Q: What is the target?

A: A DUF2141 domain-containing protein from Sphingomonadaceae, possibly just one domain of it. The binder is a helical minibinder of 94 residues.

Q: The target sequence is: MRRLLPALIALPLLSAAAPESGVLTIDVGNVRVGKGVVHVDVCPEAKFLKEDCPWSGNARARVGETRVTVGNLPAGRYAVQAFLDENGNGKVDRGFLGIPKEGVGFSNDAKIRLGPPKFADAEFAFDGTGRTIRLNLRYFTGPSGPPAR

The starting binder is: MPSVEELEEVVKKRIEENPKELADAVRKKREEYVKDENPSLEEVLKIGKELGVEEMEEIVEKFKEINPENFEENADFLLSLLILAYFAQKELAQ

Predicted structure:
Amino acid sequence: MRRLLPALIALPLLSAAAPESGVLTIDVGNVRVGKGVVHVDVCPEAKFLKEDCPWSGNARARVGETRVTVGNLPAGRYAVQAFLDENGNGKVDRGFLGIPKEGVGFSNDAKIRLGPPKFADAEFAFDGTGRTIRLNLRYFTGPSGPPAR
Amino acid sequence: MPSVEELEEVVKKRIEENPKELADAVRKKREEYVKDENPSLEEVLKIGKELGVEEMEEIVEKFKEINPENFEENADFLLSLLILAYFAQKELAQ
């Protein structure tokens, strides 16, 4: 009397798939000098233009285009703000009457006129997986971009 | 009559205190004068005169020196600077 080797059906362990978060890649164009850091903030509407934006990234500045990545970004609607931090002090330096001394830019190339754009002008959707966006820096002091070629 | 340096210090202080509030105030003031997104340089200079911005000529010259390649294309931003100077001028006049 014998028998029955049980077929071991391996139940997959319940590993809850983590909530979706992914990598936003920002190609920051019109970087005029390869000095300092390109800094980006990725902000939901409630944090837009505030100092406590929960997602950010930095990359060493490369003339022309600098790629910055921001990881662990959940699905949502965001605006990106970027600046070229030429002296590495972590903020936009300002000169005459508060004019930014360094390049600044926003997602969708949202226009900078009366100060920063509205969230609606810079906003985009992120699905929690991966996306590449582009924006360009604008300069109000010094050269308007990198030297030709 | 305040100097450009005195205006600058007031603007710097207000930016440090609450940049969003200042930007919103500038936007609201701009809406009193312009309807479109890109006022011409001529329109901006007229508005500066109507506001009575002291030292307007020096402010305009310094802005031109700062961004010589795109001065006319940045006339909308120059309007914002003139409004900032107007606010600072009013603050200093009390």

Where do they meet?

A: At target strands and loops, where hydrophobic Phe96, Leu97, Ile99 and Phe140 accompany positively charged Lys111, Arg113 and Arg138. All structures and outcomes here come from prediction, not measurement. Each mutant is compared with the reference, the best design so far.

Q: What do I59V in helix 4 and E73P in helix 5 do?

A: The pair is computed to be unfavorable. Binder Ile59 rests against target Phe96 and Leu97, while Glu73 grazes Arg138. The mutant has no reliable modelled placement. Valine may shorten a useful contact, or proline may disturb the helix.

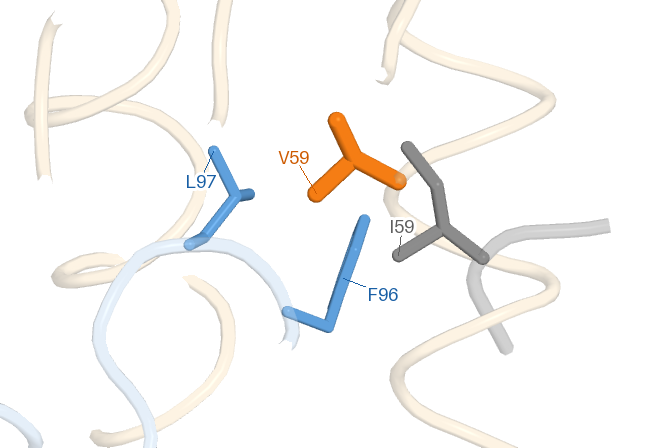
The I59V swap beside Phe96 and Leu97, with the old side chain gray, the new one orange and target residues blue. Only one of the repeated predictions is pictured each time, with dashes for its possible hydrogen bonds; some don't hold up in repeat predictions, and the text doesn't count them.

Q: And E37H, in a loop?

A: It is computed to be neutral, so the reference stays. Glu37 forms a salt bridge with target Arg113, whereas histidine makes no lasting contact. That bridge appears dispensable.

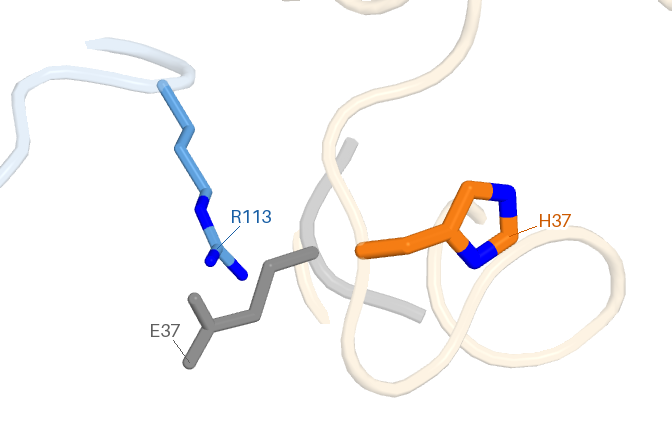
E37H beside target Arg113.

Q: What about E8N in helix 1?

A: This swap is computed to be favorable and enters the reference. Like glutamate, the shorter, uncharged asparagine touches target Phe96 and Leu97 and hydrogen-bonds to the Leu97 backbone, so local contacts don't explain the gain. Elsewhere, binder Arg27 gains a hydrogen bond to the Pro116 backbone.

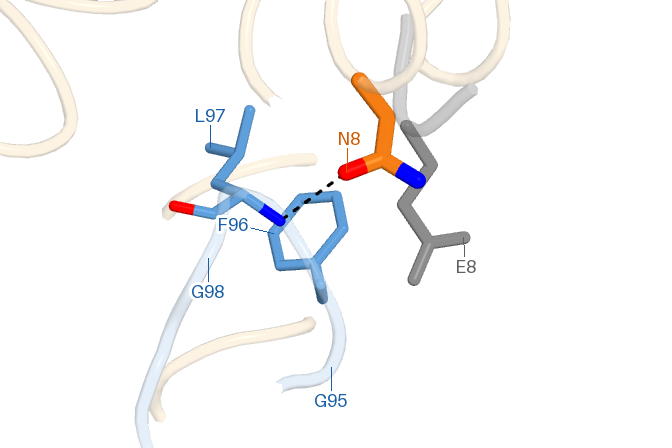
E8N with target Gly95, Phe96, Leu97 and Gly98.

Q: How does I66L in helix 4 fare with S80D in helix 5?

A: Computed to be favorable, both are kept. Leu66 retains the backbone hydrogen bond to target Gly142 but loses contact with Ile99. Ser80 bonds to the Arg113 backbone; Asp80 instead bonds to the Leu114 backbone and lies against Arg113. A negative charge plausibly suits that neighbor, though neither swap is tested alone.

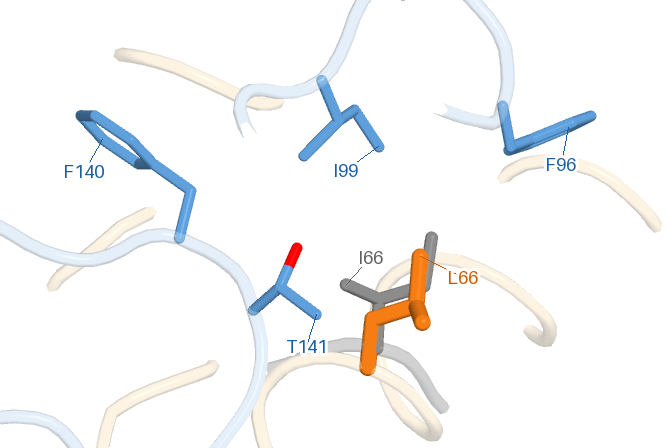
I66L with target Phe96, Ile99, Phe140 and Thr141.

Q: What happens with F77G and L84Q, both in helix 5?

A: Together they are computed to be favorable and join the reference. Phe77 contacts target Ile99, Pro100, Arg113, Leu114 and Phe140, while glycine only skims Arg113 and Leu114. Position 84 trades nonpolar contact with Leu114 for a hydrogen bond to the Leu97 backbone. Binder Ala23 now reaches Pro116, and Leu66 regains Ile99. Removing the ring may let the partners settle differently, but the glutamine could also be responsible.

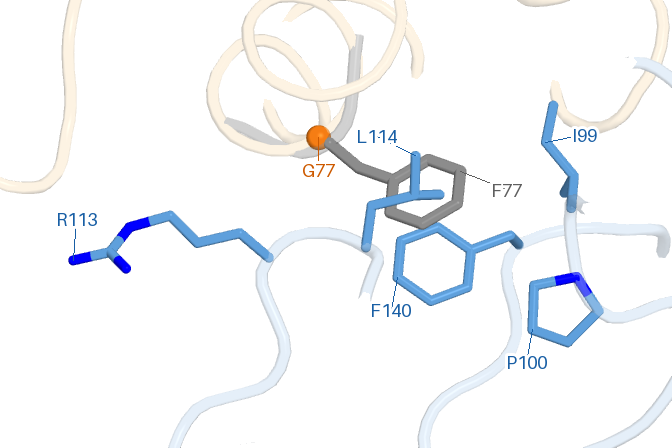
F77G with target Ile99, Pro100, Arg113, Leu114 and Phe140.

Q: And I59Q with L66F, in helix 4?

A: That combination is computed to be strongly unfavorable. Ile59 covers target Phe96 and Leu97, and Leu66 meets Ile99 and Thr141; the mutant cannot be placed with confidence. A polar amide may suit the hydrophobic patch poorly, or the ring may crowd position 66.

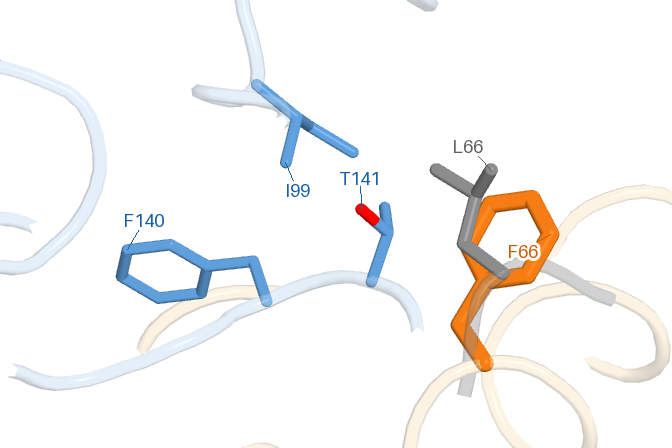
L66F with target Ile99, Phe140 and Thr141.

Q: What about P19W and R27W in helix 2?

A: The mutant is computed to be unfavorable. Where Pro19 only brushes the target, Trp19 lies against Leu49, Arg94, Gly115 and Pro116. Trp27 touches Arg113 and Lys118 but lacks arginine's hydrogen bond to the Pro116 backbone. The added surface may not make up for that loss.

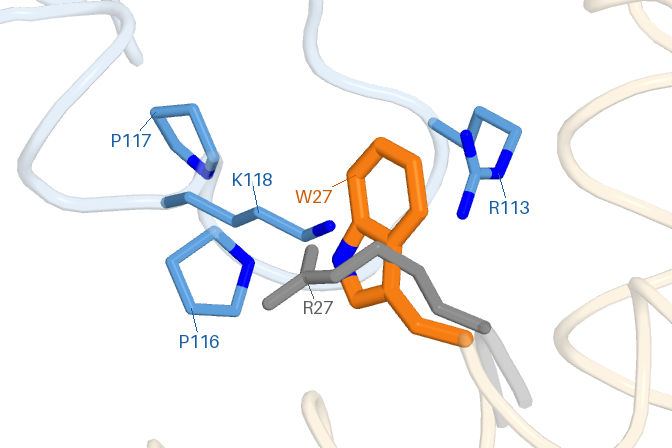
R27W with target Arg113, Pro116, Pro117 and Lys118.

Q: How about K62E in helix 4 and Q84N in helix 5?

A: These are computed to be unfavorable together. Position 62 still touches target Phe96, and position 84 still bonds to the Leu97 backbone, so their contacts offer little explanation. In helix 1, however, Asn8 stops resting against Leu97 and Ile15 leaves Gly98.

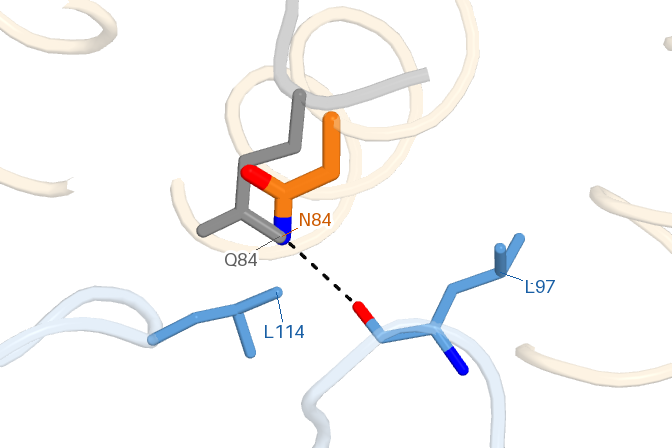
Q84N with target Leu97 and Leu114.

Q: What do A23L in helix 2 and E73R in helix 5 give?

A: A result computed to be unfavorable. Leu23 adds target Gly115 to alanine's contact with Pro116, but binder Arg27 loses its bond to the Pro116 backbone, perhaps displaced by the extra bulk. Arg73, like glutamate, hardly reaches Arg138, though it brings a like charge nearby.

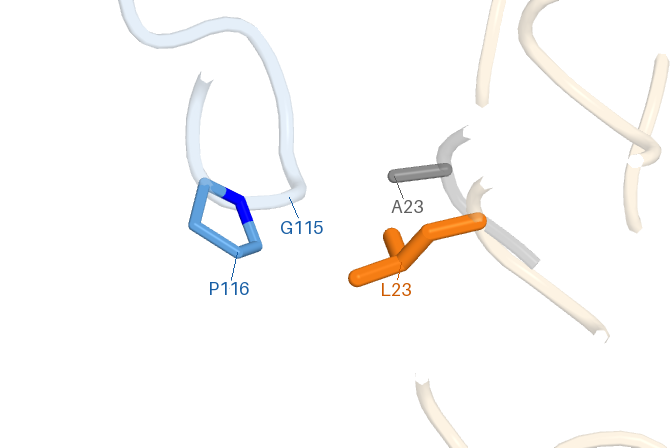
A23L with target Gly115 and Pro116.

Q: And R27K in helix 2 with L81F in helix 5?

A: This pairing is computed to be strongly unfavorable. In the reference, Arg27 bonds to the target's Pro116 backbone and Leu81 nestles among Leu97, Ile99 and Leu114. The mutant yields no dependable arrangement, so a lost bond and an oversized ring are both possible causes.

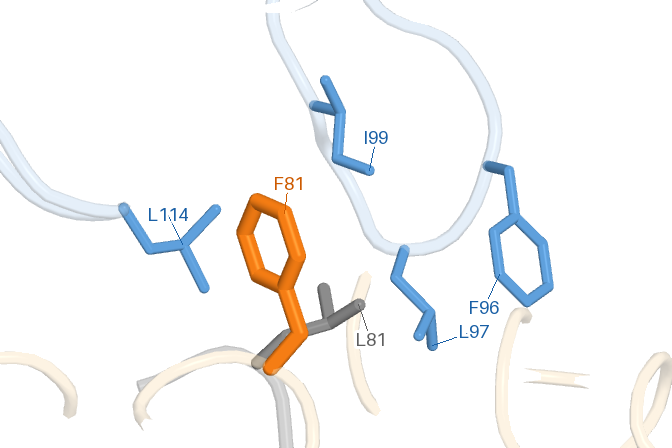
L81F with target Phe96, Leu97, Ile99 and Leu114.

Q: What about N74Q and A85V in helix 5?

A: They are computed to be favorable and are carried forward. The longer Gln74 keeps asparagine's hydrogen bond to target Arg138 and also reaches the Tyr139 backbone. Val85 meets Leu97, which alanine does not steadily touch. Binder Lys12 also gains Leu97, and Asp80 forms a salt bridge with Arg113, while Gln84 loses its backbone bond. Modest extra reach at either position may help.

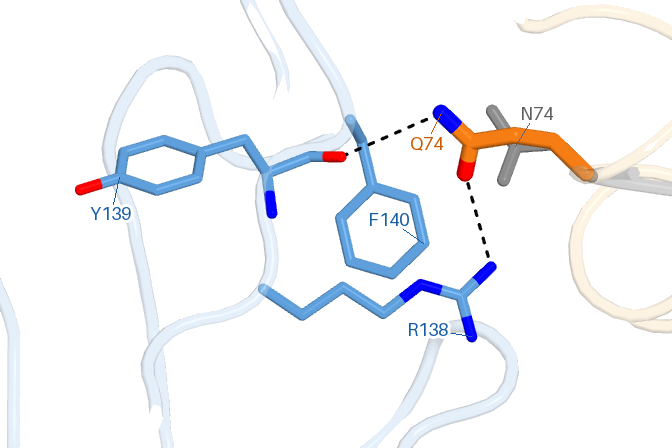
N74Q with target Arg138, Tyr139 and Phe140.

Q: How do K20L in helix 2 and L81Y in helix 5 fare?

A: The outcome is computed to be strongly unfavorable. Lys20 only grazes target Leu49, whereas Leu81 sits among Leu97, Ile99 and Leu114. The mutant's placement is too uncertain to read contacts from. Crowding by an aromatic ring at 81 would fit both swaps tried there, but each has a companion.

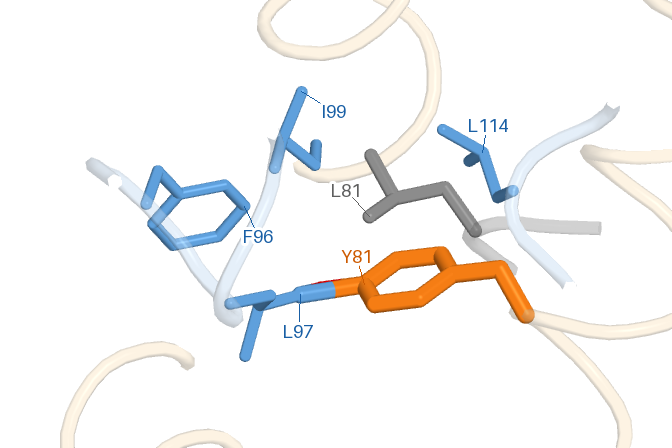
L81Y with target Phe96, Leu97, Ile99 and Leu114.

Q: And N67Q in a loop with D80W in helix 5?

A: The pair is computed to be neutral and is not kept. Gln67 retains the bond to the target's Gly142 backbone, loses Ser144, and gains Phe140 and the Tyr139 backbone. Trp80 gives up the Arg113 salt bridge but spreads across Arg113, Leu114 and Gly115, while binder Asp76 switches a bridge from Arg138 to Arg113. Gains and losses seem to balance.

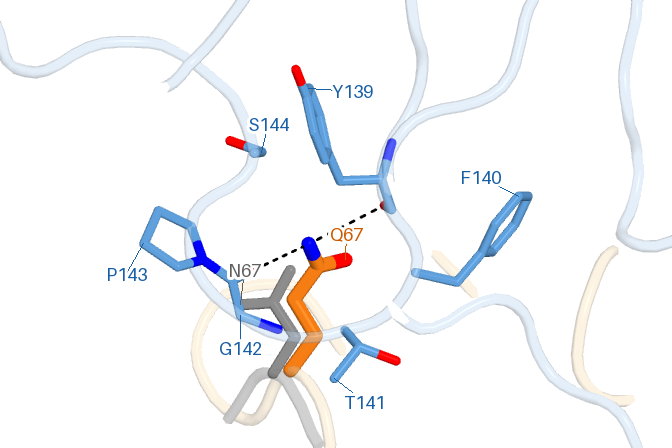
N67Q with target Tyr139, Phe140, Gly142 and Ser144.

Q: What about R30Y in helix 2 and Q74W in helix 5?

A: This mutant is computed to be strongly unfavorable. Tyr30 still touches target Arg113, without arginine's like charge. Trp74 lies against Tyr139 and Phe140 but loses the hydrogen bonds to Arg138 and the Tyr139 backbone, and binder Asn67 loses Ser144. Those polar losses are a plausible cause, though Tyr30 may contribute.

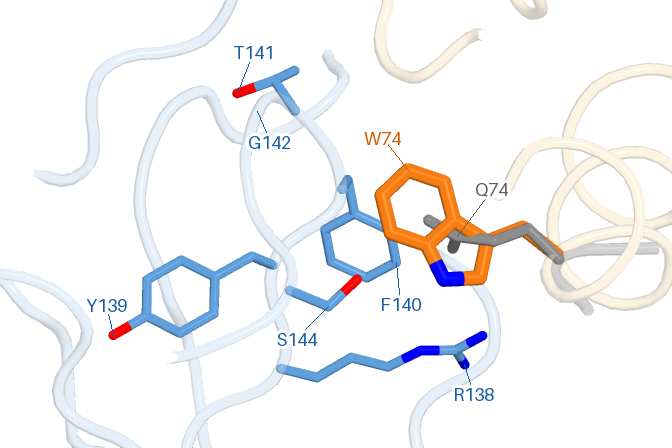
Q74W with target Arg138, Tyr139, Phe140 and Ser144.

Q: What does L7R in helix 1 do?

A: It is computed to be unfavorable. Leu7 scarcely meets target Leu97, and arginine holds no contact. Yet binder Val4 loses Phe96 and Asn8 loses its bond to the Leu97 backbone, suggesting that leucine helps position this helix.

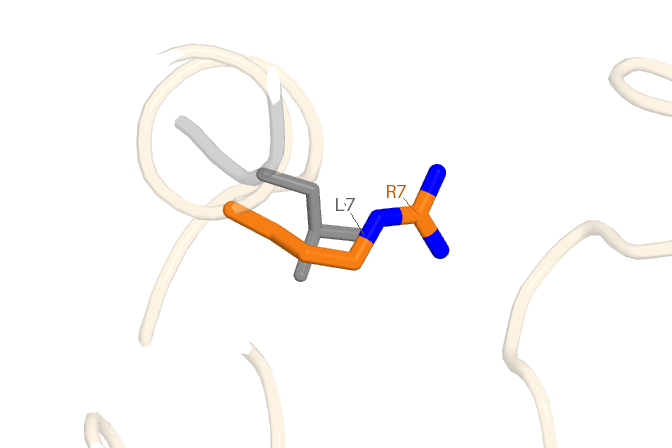
L7R, with no target residue close enough to be drawn.

Q: And D76S with D80Q, in helix 5?

A: Together they are computed to be unfavorable. Asp76 forms salt bridges with target Lys111 and Arg138, and Asp80 with Arg113. Ser76 merely touches Arg113, and Gln80 lies against Leu114 and Gly115. Removing both acids probably leaves this positive patch poorly matched.

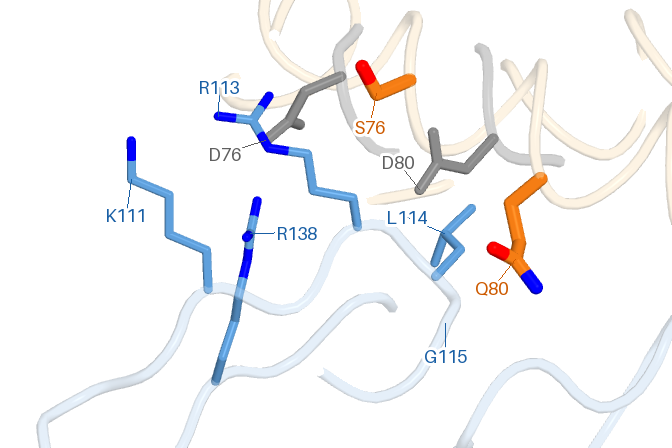
D80Q and D76S with target Lys111, Arg113, Leu114, Gly115 and Arg138.

Q: What about R27K alone, in helix 2?

A: The swap is computed to be strongly unfavorable. Lysine keeps the positive charge and the contact with target Lys118 but loses the hydrogen bond to the Pro116 backbone. Arginine's reach and bonding geometry therefore seem to matter. This swap could also account for the earlier result with L81F.

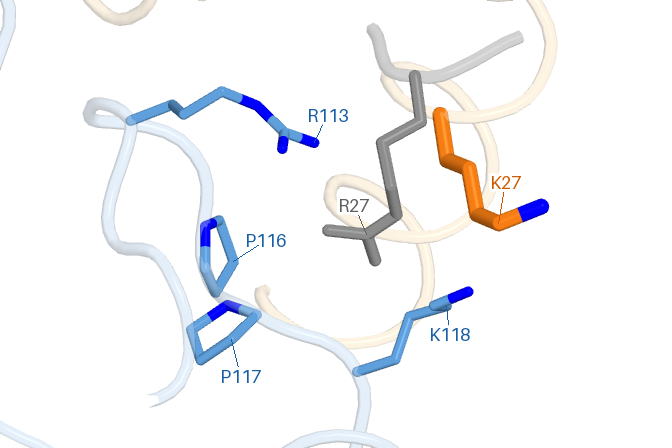
R27K with target Arg113, Pro116, Pro117 and Lys118.

Q: Which design is best overall?

A: The one carrying E8N, I66L, N74Q, F77G, S80D, L84Q and A85V. It is computed to be far more favorable than the start, with a confidently predicted interface. Its sequence is: MPSVEELNEVVKKRIEENPKELADAVRKKREEYVKDENPSLEEVLKIGKELGVEEMEEIVEKFKELNPENFEEQADGLLDLLIQVYFAQKELAQ

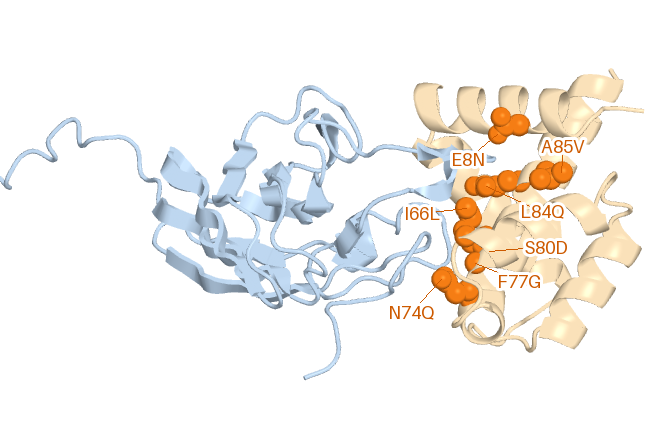
The final complex, with the target pale blue, the binder pale orange and side chains that differ from the start as orange spheres.

Q: What does this target want from a binder?

A: The predictions favor aliphatic side chains around target Phe96, Leu97 and Ile99, supplied by binder Ile59, Leu66, Leu81 and Val85, with Leu7 apparently supporting helix 1. They favor polar groups that reach the target backbone: Asn8 to Leu97, Gln74 to Tyr139 and, most clearly, Arg27 to Pro116. Acids at 76 and 80 suit Lys111, Arg113 and Arg138, although a mutant with Trp80 holds level. Position 77 needs no large side chain, at least alongside Gln84.

The predictions disfavor replacing Arg27, even with lysine, putting arginine at 7, or removing both acids. Aromatic rings at 66, 74 or 81 and smaller or polar residues at 59 also look risky, though that evidence comes only from paired swaps.